Designing an antibody against the kinase RsbW

The target is the serine/threonine-protein kinase RsbW from Clostridia: MNSNTVDLHIPGGESMRLVARLATVGYIASAGLTLDEAEDMKIAVAEALGAVGGERLHVQFSTADGAVEIAVVGDGKGRPREEVESEIARYVLRSLADEVEIEENGAGQIGSIRMKKRLSGGA

The starting antibody Fv, numbered sequentially along each chain: VH: EVQLVESGGGVVQPGRSLRLSCAASEFSISKHSMHWVRQAPGKGLEWVALIRYLSGNKYYADSVKGRFTISRDNSKNTLYLQMNSLRAEDTAVYYCARNGPFYTTNYYGMDVWGQGTTVTVSS VL: EIVMTQSPAFMSATPGDKVNISCKASQDIRSRLNWYQQKPGEAAIFIIQEASKLLPGISPRFSGSGYGTDFTLTINNIESEDAAYYFCLQSYDYPYTFGGGTKVEIK

Predicted complex (target, then binder):
Amino acid sequence: MNSNTVDLHIPGGESMRLVARLATVGYIASAGLTLDEAEDMKIAVAEALGAVGGERLHVQFSTADGAVEIAVVGDGKGRPREEVESEIARYVLRSLADEVEIEENGAGQIGSIRMKKRLSGGA
Amino acid sequence: EVQLVESGGGVVQPGRSLRLSCAASEFSISKHSMHWVRQAPGKGLEWVALIRYLSGNKYYADSVKGRFTISRDNSKNTLYLQMNSLRAEDTAVYYCARNGPFYTTNYYGMDVWGQGTTVTVSS
Amino acid sequence: EIVMTQSPAFMSATPGDKVNISCKASQDIRSRLNWYQQKPGEAAIFIIQEASKLLPGISPRFSGSGYGTDFTLTINNIESEDAAYYFCLQSYDYPYTFGGGTKVEIK
Repeated sequence: MNSNTVDLHIPGGESMRLVARLATVGYIASAGLTLDEAEDMKIAVAEALGAVGGERLHVQFSTADGAVEIAVVGDGKGRPREEVESEIARYVLRSLADEVEIEENGAGQIGSIRMKKRLSGGA
Repeated sequence: EVQLVESGGGVVQPGRSLRLSCAASEFSISKHSMHWVRQAPGKGLEWVALIRYLSGNKYYADSVKGRFTISRDNSKNTLYLQMNSLRAEDTAVYYCARNGPFYTTNYYGMDVWGQGTTVTVSS
Repeated sequence: EIVMTQSPAFMSATPGDKVNISCKASQDIRSRLNWYQQKPGEAAIFIIQEASKLLPGISPRFSGSGYGTDFTLTINNIESEDAAYYFCLQSYDYPYTFGGGTKVEIK
């Protein structure tokens, strides 16, 4: 099985975060998720892109071992986010992805997020 | 089984350096954040250092900052702790520990520990 | 740095007792508190995540509670195998810090 890895390095502004959301849609369309799984991951990635601070972002897409994995890695250089927004993001991510890892920059600030969704159609 | 094995401990004089290794088996350290924790004789646990796997960011206890460096070699599946300018108070058993992402459950913490390696700093 | 204060430092219990161990943070750490068990001469075992979430394979006699600054580990119907040191760890802000530990002995 070949891993299809795509790395996107972008400025952290809202227009480029929108580009990353659109790239997510395109990547997921080819990944073999069911419609419900794909929708869950689109929402989860949108939340992650909103939650991760940074002047620059690295977004990695990969598919291996029967799962889609998407990571959003910030550079730690952004305005602090409201605590309630971060708490909502954590809740949403954990409800929509099969696995979630959140790296914090300290004091509860979300710095990087990795999300994994397993393909439901295989062994 | 998933295992961590520390090595490189020994008896050294104050001011000297020592490098600890932590070999991982049955999982890839490239996909986990990793910690060092120490325990002085008859004392409690002290968190020493962390390397984050997504960002690569490194964090240290104040007591070792500037003297200790955490690092890893993914090709050898090995975590390191370089300890410079050692002091008597660095005498401890040193454990490496895995931070637990990539489980089928979303547990976060030091889920796998090694058995430790002993460092004694004395003249 | 965030100071974690555990109490008591030592306790002795009888099999069947309910035991409470306190961990207090010097500032609000939300629910970012883990509990570890360590038997003499061994590495620690992860027992409770995020103040209250029991890890798989850990006896349901263990439970945790708290939010903010005051946290409690509870061991119901304590057994001789529960004799150990217990440590809380905050993972809210760097540097991460352990409590001083609580030694639990069983009579």

All structures and binding outcomes here are computational estimates, and none has been measured.

1. The starting antibody serves as the template, our best design so far. Heavy N57, in CDR-H2, only grazes target N105. What does N57H do? Result: Predicted binding holds steady, and the template stays. H57 rests against target D75, and heavy Y108 reaches target I102, but these contacts seem to add little.

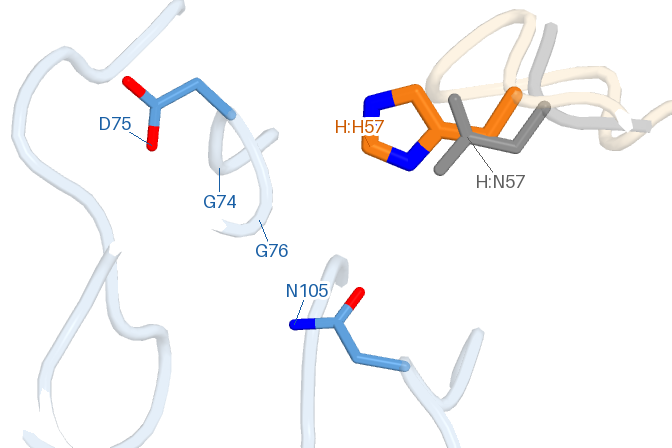
Heavy N57H beside target G74, D75, G76 and N105, with the old side chain gray, the new one orange and target residues blue. Only one of the repeated predictions is pictured each time, with dashes for its possible hydrogen bonds; the text follows the consensus of the predictions, so the two can differ.

2. Light R32, in CDR-L1, forms a salt bridge with target E104 and lies near the like-charged target R90. Light Y94, in CDR-L3, hydrogen-bonds to the target E104 backbone and lies against N105 and G106. How do R32K and Y94L fare together? Result: The pair is predicted to diminish binding sharply and is dropped. The model cannot place this design reliably. Lysine keeps the charge but has fewer hydrogen-bond donors, and leucine lacks tyrosine's ring and hydroxyl, so either change could be responsible.

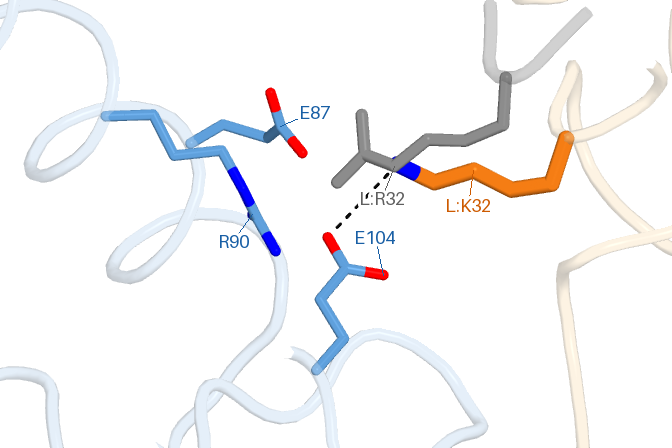
Light R32K with target E87, R90 and E104.

3. Heavy T104, in CDR-H3, has no lasting contact with the target. Can T104N make a difference? Result: It is predicted to boost binding and enters the template. Heavy N104 only skims target E99, K116 and R118, but hydrogen bonds appear from heavy Y108 to target R114 and from light Y92 to target E83. The benefit may be indirect, through the shape of the loop.

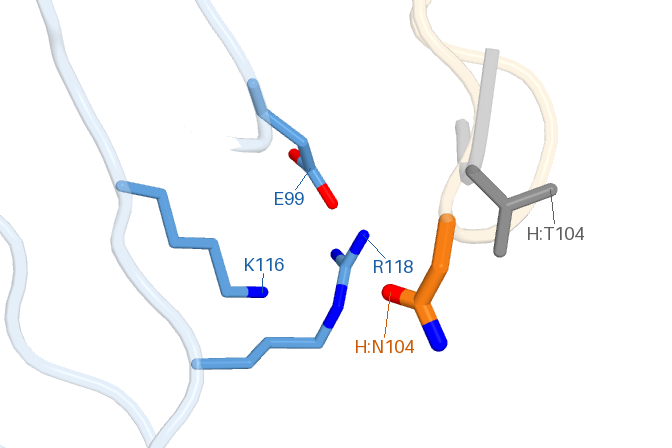
Heavy T104N with target E99, K116 and R118.

4. Heavy R52, in CDR-H2, leans on target E103. What happens when R52W trades its positive charge for an aromatic ring system? Result: A boost in predicted binding makes this the new template. W52 covers both target E103 and E104, although heavy Y108 loses its bond to target R114 and light Y92 leaves target G108. A broad, flat surface probably suits this stretch of strand better than a flexible charge.

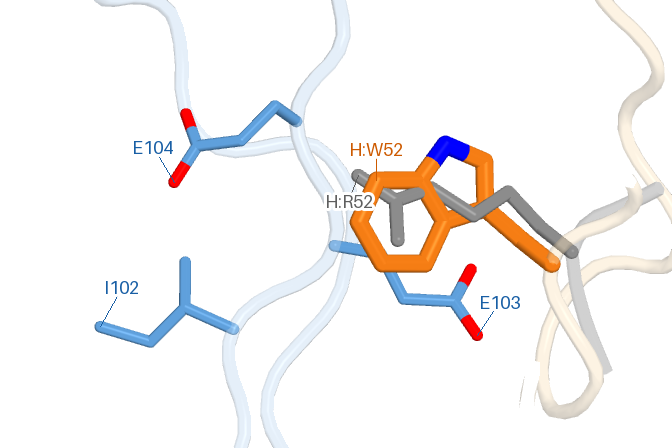
Heavy R52W with target I102, E103 and E104.

5. Heavy S55, in CDR-H2, hydrogen-bonds to target E103 through backbone and side chain, while heavy Y108, in CDR-H3, sits against target E101. What follows from S55G with Y108K? Result: Together they are predicted to diminish binding, so neither is kept. The antibody shifts, K108 forms a salt bridge with target E103, and G55 merely brushes target H58 and V73. Heavy W52 leaves target E104, and heavy Y53 leaves target E101. Losing serine's bonds may loosen CDR-H2, though this design cannot separate the changes.

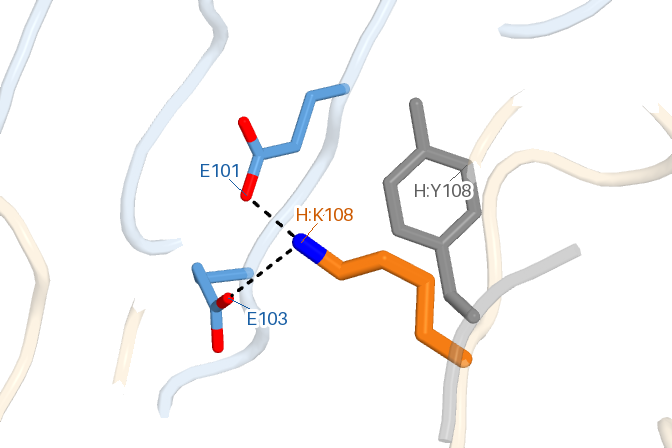
Heavy Y108K with target E101 and E103, the old binder superimposed on the new pose.

6. In the current template, heavy N104 makes no stable target contact. How does the hydrophobic change N104L compare? Result: Binding is predicted to stay level, and asparagine remains. L104 just reaches target R94, while heavy N106 gains contacts with target R90, R94 and I102. Asparagine's amide appears dispensable here.

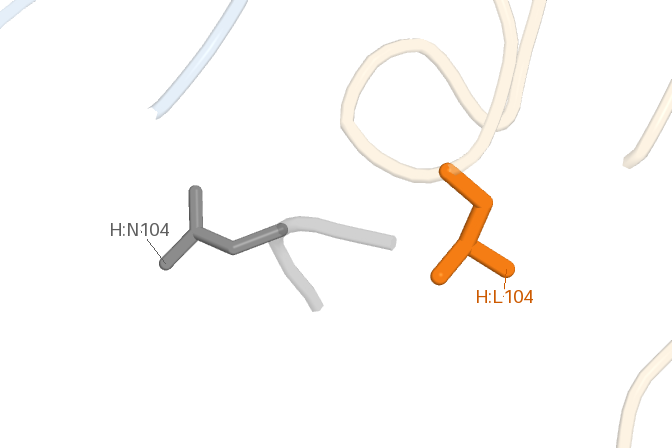
Heavy N104L, the old binder superimposed on the new pose, with no target residue near enough to draw.

7. Heavy W52 lies across target E103 and E104. What does the smaller, more polar ring of W52H do? Result: Predicted binding is greatly diminished, so tryptophan stays. H52 hydrogen-bonds to target E103 and S112 but no longer covers E104. Heavy Y53 also loses its bond to target E101, and heavy L54 moves from target R114 toward V73. New hydrogen bonds apparently cannot replace tryptophan's breadth.

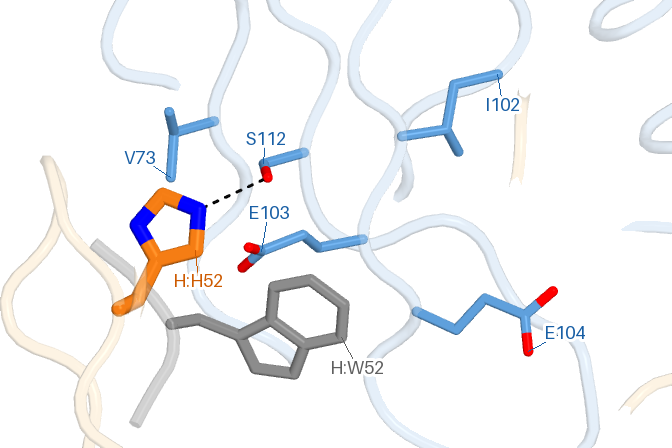
Heavy W52H with target V73, I102, E103, E104 and S112.

8. Heavy Y53, in CDR-H2, rests on target E101 and hydrogen-bonds to it, to target R114 and, through its own backbone, to target E103. How does Y53D affect the design? Result: It is predicted to leave binding about the same and is not adopted. D53 forms a salt bridge with target R114 but sits near the negative E101 and E103, while heavy L54 gains target A71 and V73. Attraction and repulsion may roughly cancel.

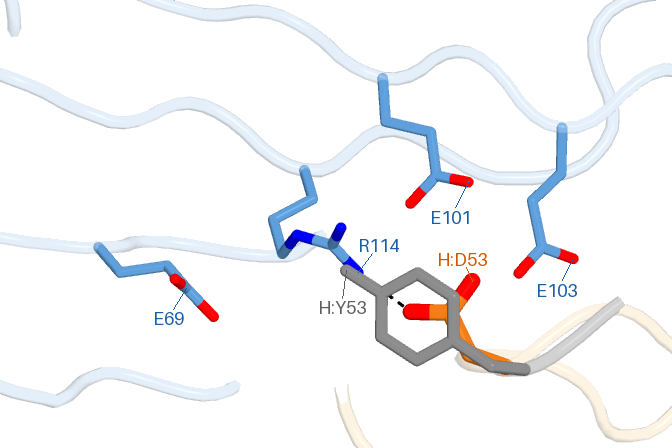
Heavy Y53D with target E69, E101, E103 and R114.

9. Heavy N99, in CDR-H3, lightly touches target E101, and light E50, in CDR-L2, has only faint contact with target R94. What comes of heavy N99Y with light E50R? Result: The template stands, because the pair is predicted to diminish binding severely. No trustworthy pose emerges to explain why. Tyrosine might crowd the base of CDR-H3, or arginine might repel target R94.

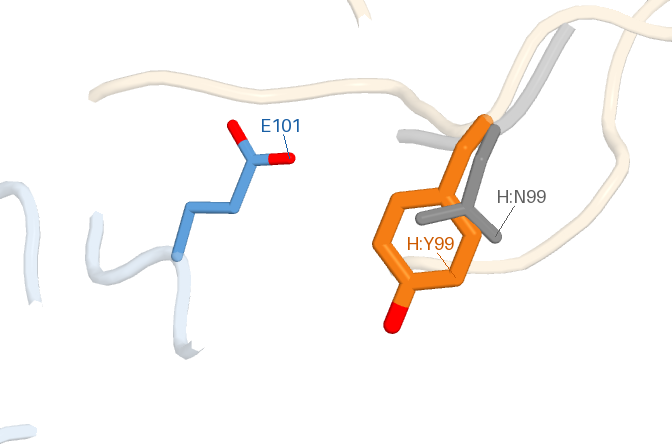
Heavy N99Y with target E101, the variant superimposed on the earlier design's pose.

10. Heavy L54, in CDR-H2, nestles against target E103, S112 and R114, and its backbone hydrogen-bonds to E103. What is the effect of L54S? Result: This change is predicted to diminish binding steeply and is set aside. S54 touches target V73 and hydrogen-bonds to E103, but the contacts with S112 and R114 disappear. So do the bonds from heavy S55 to target E103 and from heavy Y53 to target E101. Leucine's nonpolar bulk probably seats the whole loop.

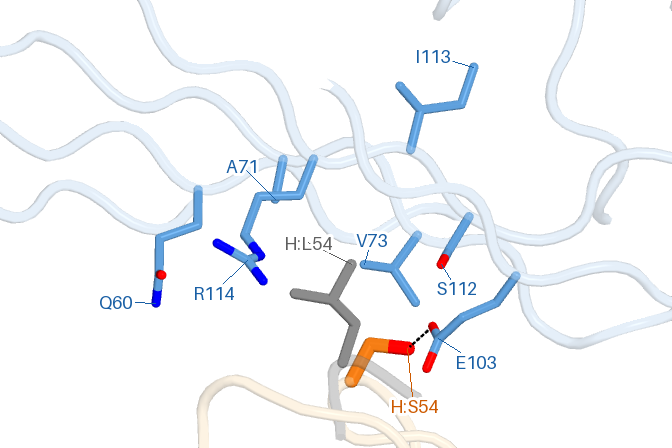
Heavy L54S with target Q60, A71, V73, E103, S112, I113 and R114.

11. Heavy N104 still lacks a steady partner on the target. Does N104S alter anything? Result: Predicted binding hardly moves, and the template is unchanged. Serine makes no lasting contact either. Since asparagine, leucine and serine perform alike, the earlier gain may come from removing the beta-branched threonine, though the contacts do not establish this.

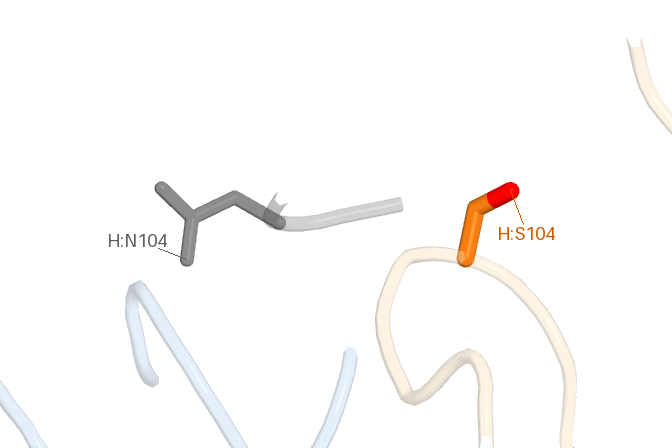
Heavy N104S, the old binder superimposed on the new pose, with no target residue in drawing range.

12. In CDR-L3, light Y92 lies against target E83 and A107 and hydrogen-bonds to both. Light Y94 bonds to the target E104 backbone and covers N105 and G106. How do Y92K and Y94N perform together? Result: They are predicted to diminish binding substantially, and both tyrosines are retained. K92 forms a salt bridge with target E83 and N94 keeps the backbone bond, but their contacts along target N105 to A107 vanish. Heavy W52 also leaves target E104. The lost aromatic surface is a likely cause, though neither change is tested alone.

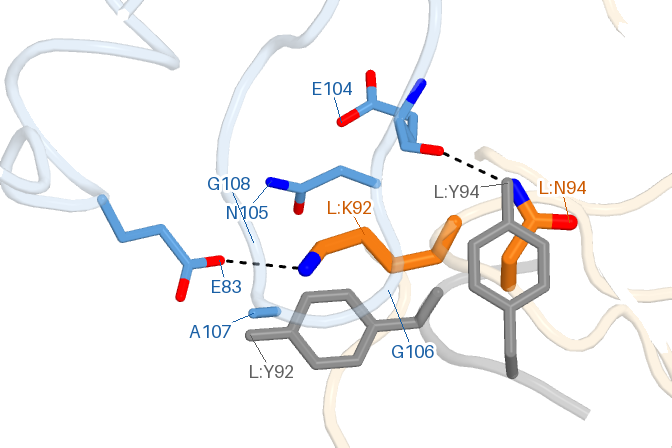
Light Y92K and Y94N with target E83, E104, N105, G106, A107 and G108.

13. Heavy Y108 rests against target E101. What does Y108K do by itself? Result: Predicted binding is essentially unchanged, so the template keeps tyrosine. K108 forms a salt bridge with target E101, which seems a fair exchange for the ring's contact. This points to S55G, alone or in combination, as the source of the loss in design 5.

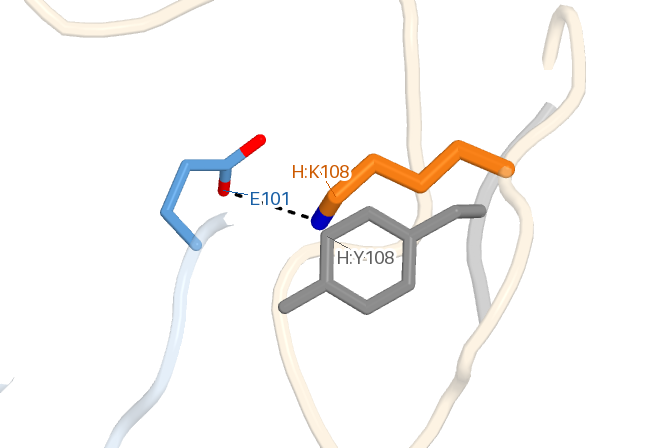
Heavy Y108K with target E101, the old binder superimposed on the new pose.

14. Heavy N57 sits at the fringe of target N105, and heavy Y107, in CDR-H3, has no persistent target contact. What do N57Q and Y107G do together? Result: The pair is predicted to boost binding, and both join the template. Q57 hydrogen-bonds to the backbone of target D75, while G107 still has no steady contact. Glutamine's longer reach or glycine's flexibility could help, but neither can be credited separately.

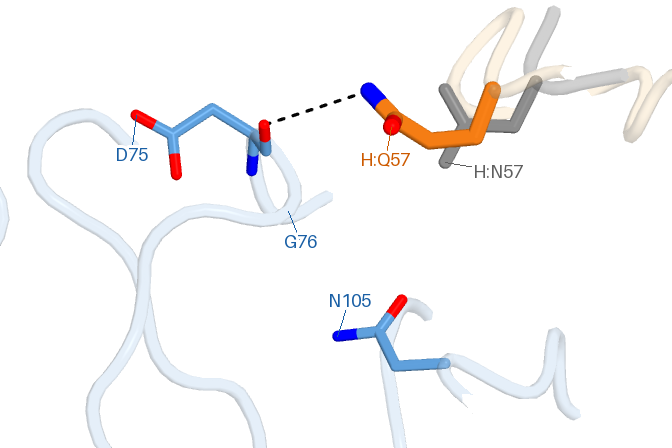
Heavy N57Q with target D75, G76 and N105.

The best design overall is design 14, which carries heavy R52W, N57Q, T104N and Y107G with the light chain unchanged. It has a confidently modelled interface and is predicted to bind far better than the starting antibody: VH: EVQLVESGGGVVQPGRSLRLSCAASEFSISKHSMHWVRQAPGKGLEWVALIWYLSGQKYYADSVKGRFTISRDNSKNTLYLQMNSLRAEDTAVYYCARNGPFYNTNGYGMDVWGQGTTVTVSS VL: EIVMTQSPAFMSATPGDKVNISCKASQDIRSRLNWYQQKPGEAAIFIIQEASKLLPGISPRFSGSGYGTDFTLTINNIESEDAAYYFCLQSYDYPYTFGGGTKVEIK

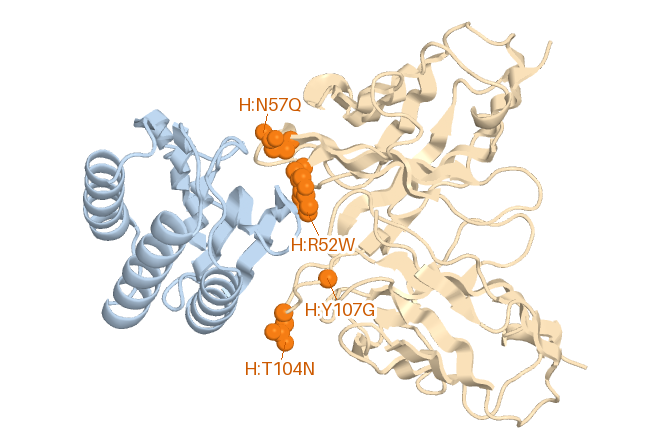
The final complex, with the target pale blue, the binder pale orange and side chains that differ from the start as orange spheres.

What does this target want from a binder? The predictions favor close coverage of the strand around target E101 to E104 and the neighboring S112 and R114. That means a broad aromatic at heavy 52, a bulky nonpolar side chain at heavy 54 and probably a hydrogen-bonding serine at heavy 55. On the light chain, they favor keeping Y92 and Y94 against target N105 to A107, and R30 and R32 paired with the acidic target E83, E87 and E104, although these positions are not tested singly.

There is more freedom elsewhere. Heavy 53 tolerates aspartate, heavy 108 tolerates lysine, and heavy 104 does better with asparagine, leucine or serine than with threonine. Heavy Q57, reaching target D75, is favored together with heavy G107. The predictions argue against shrinking heavy 52 or 54, replacing both light tyrosines, or combining heavy N99Y with light E50R. On this surface, a new salt bridge or hydrogen bond does not by itself boost predicted binding, particularly when it costs a close fit.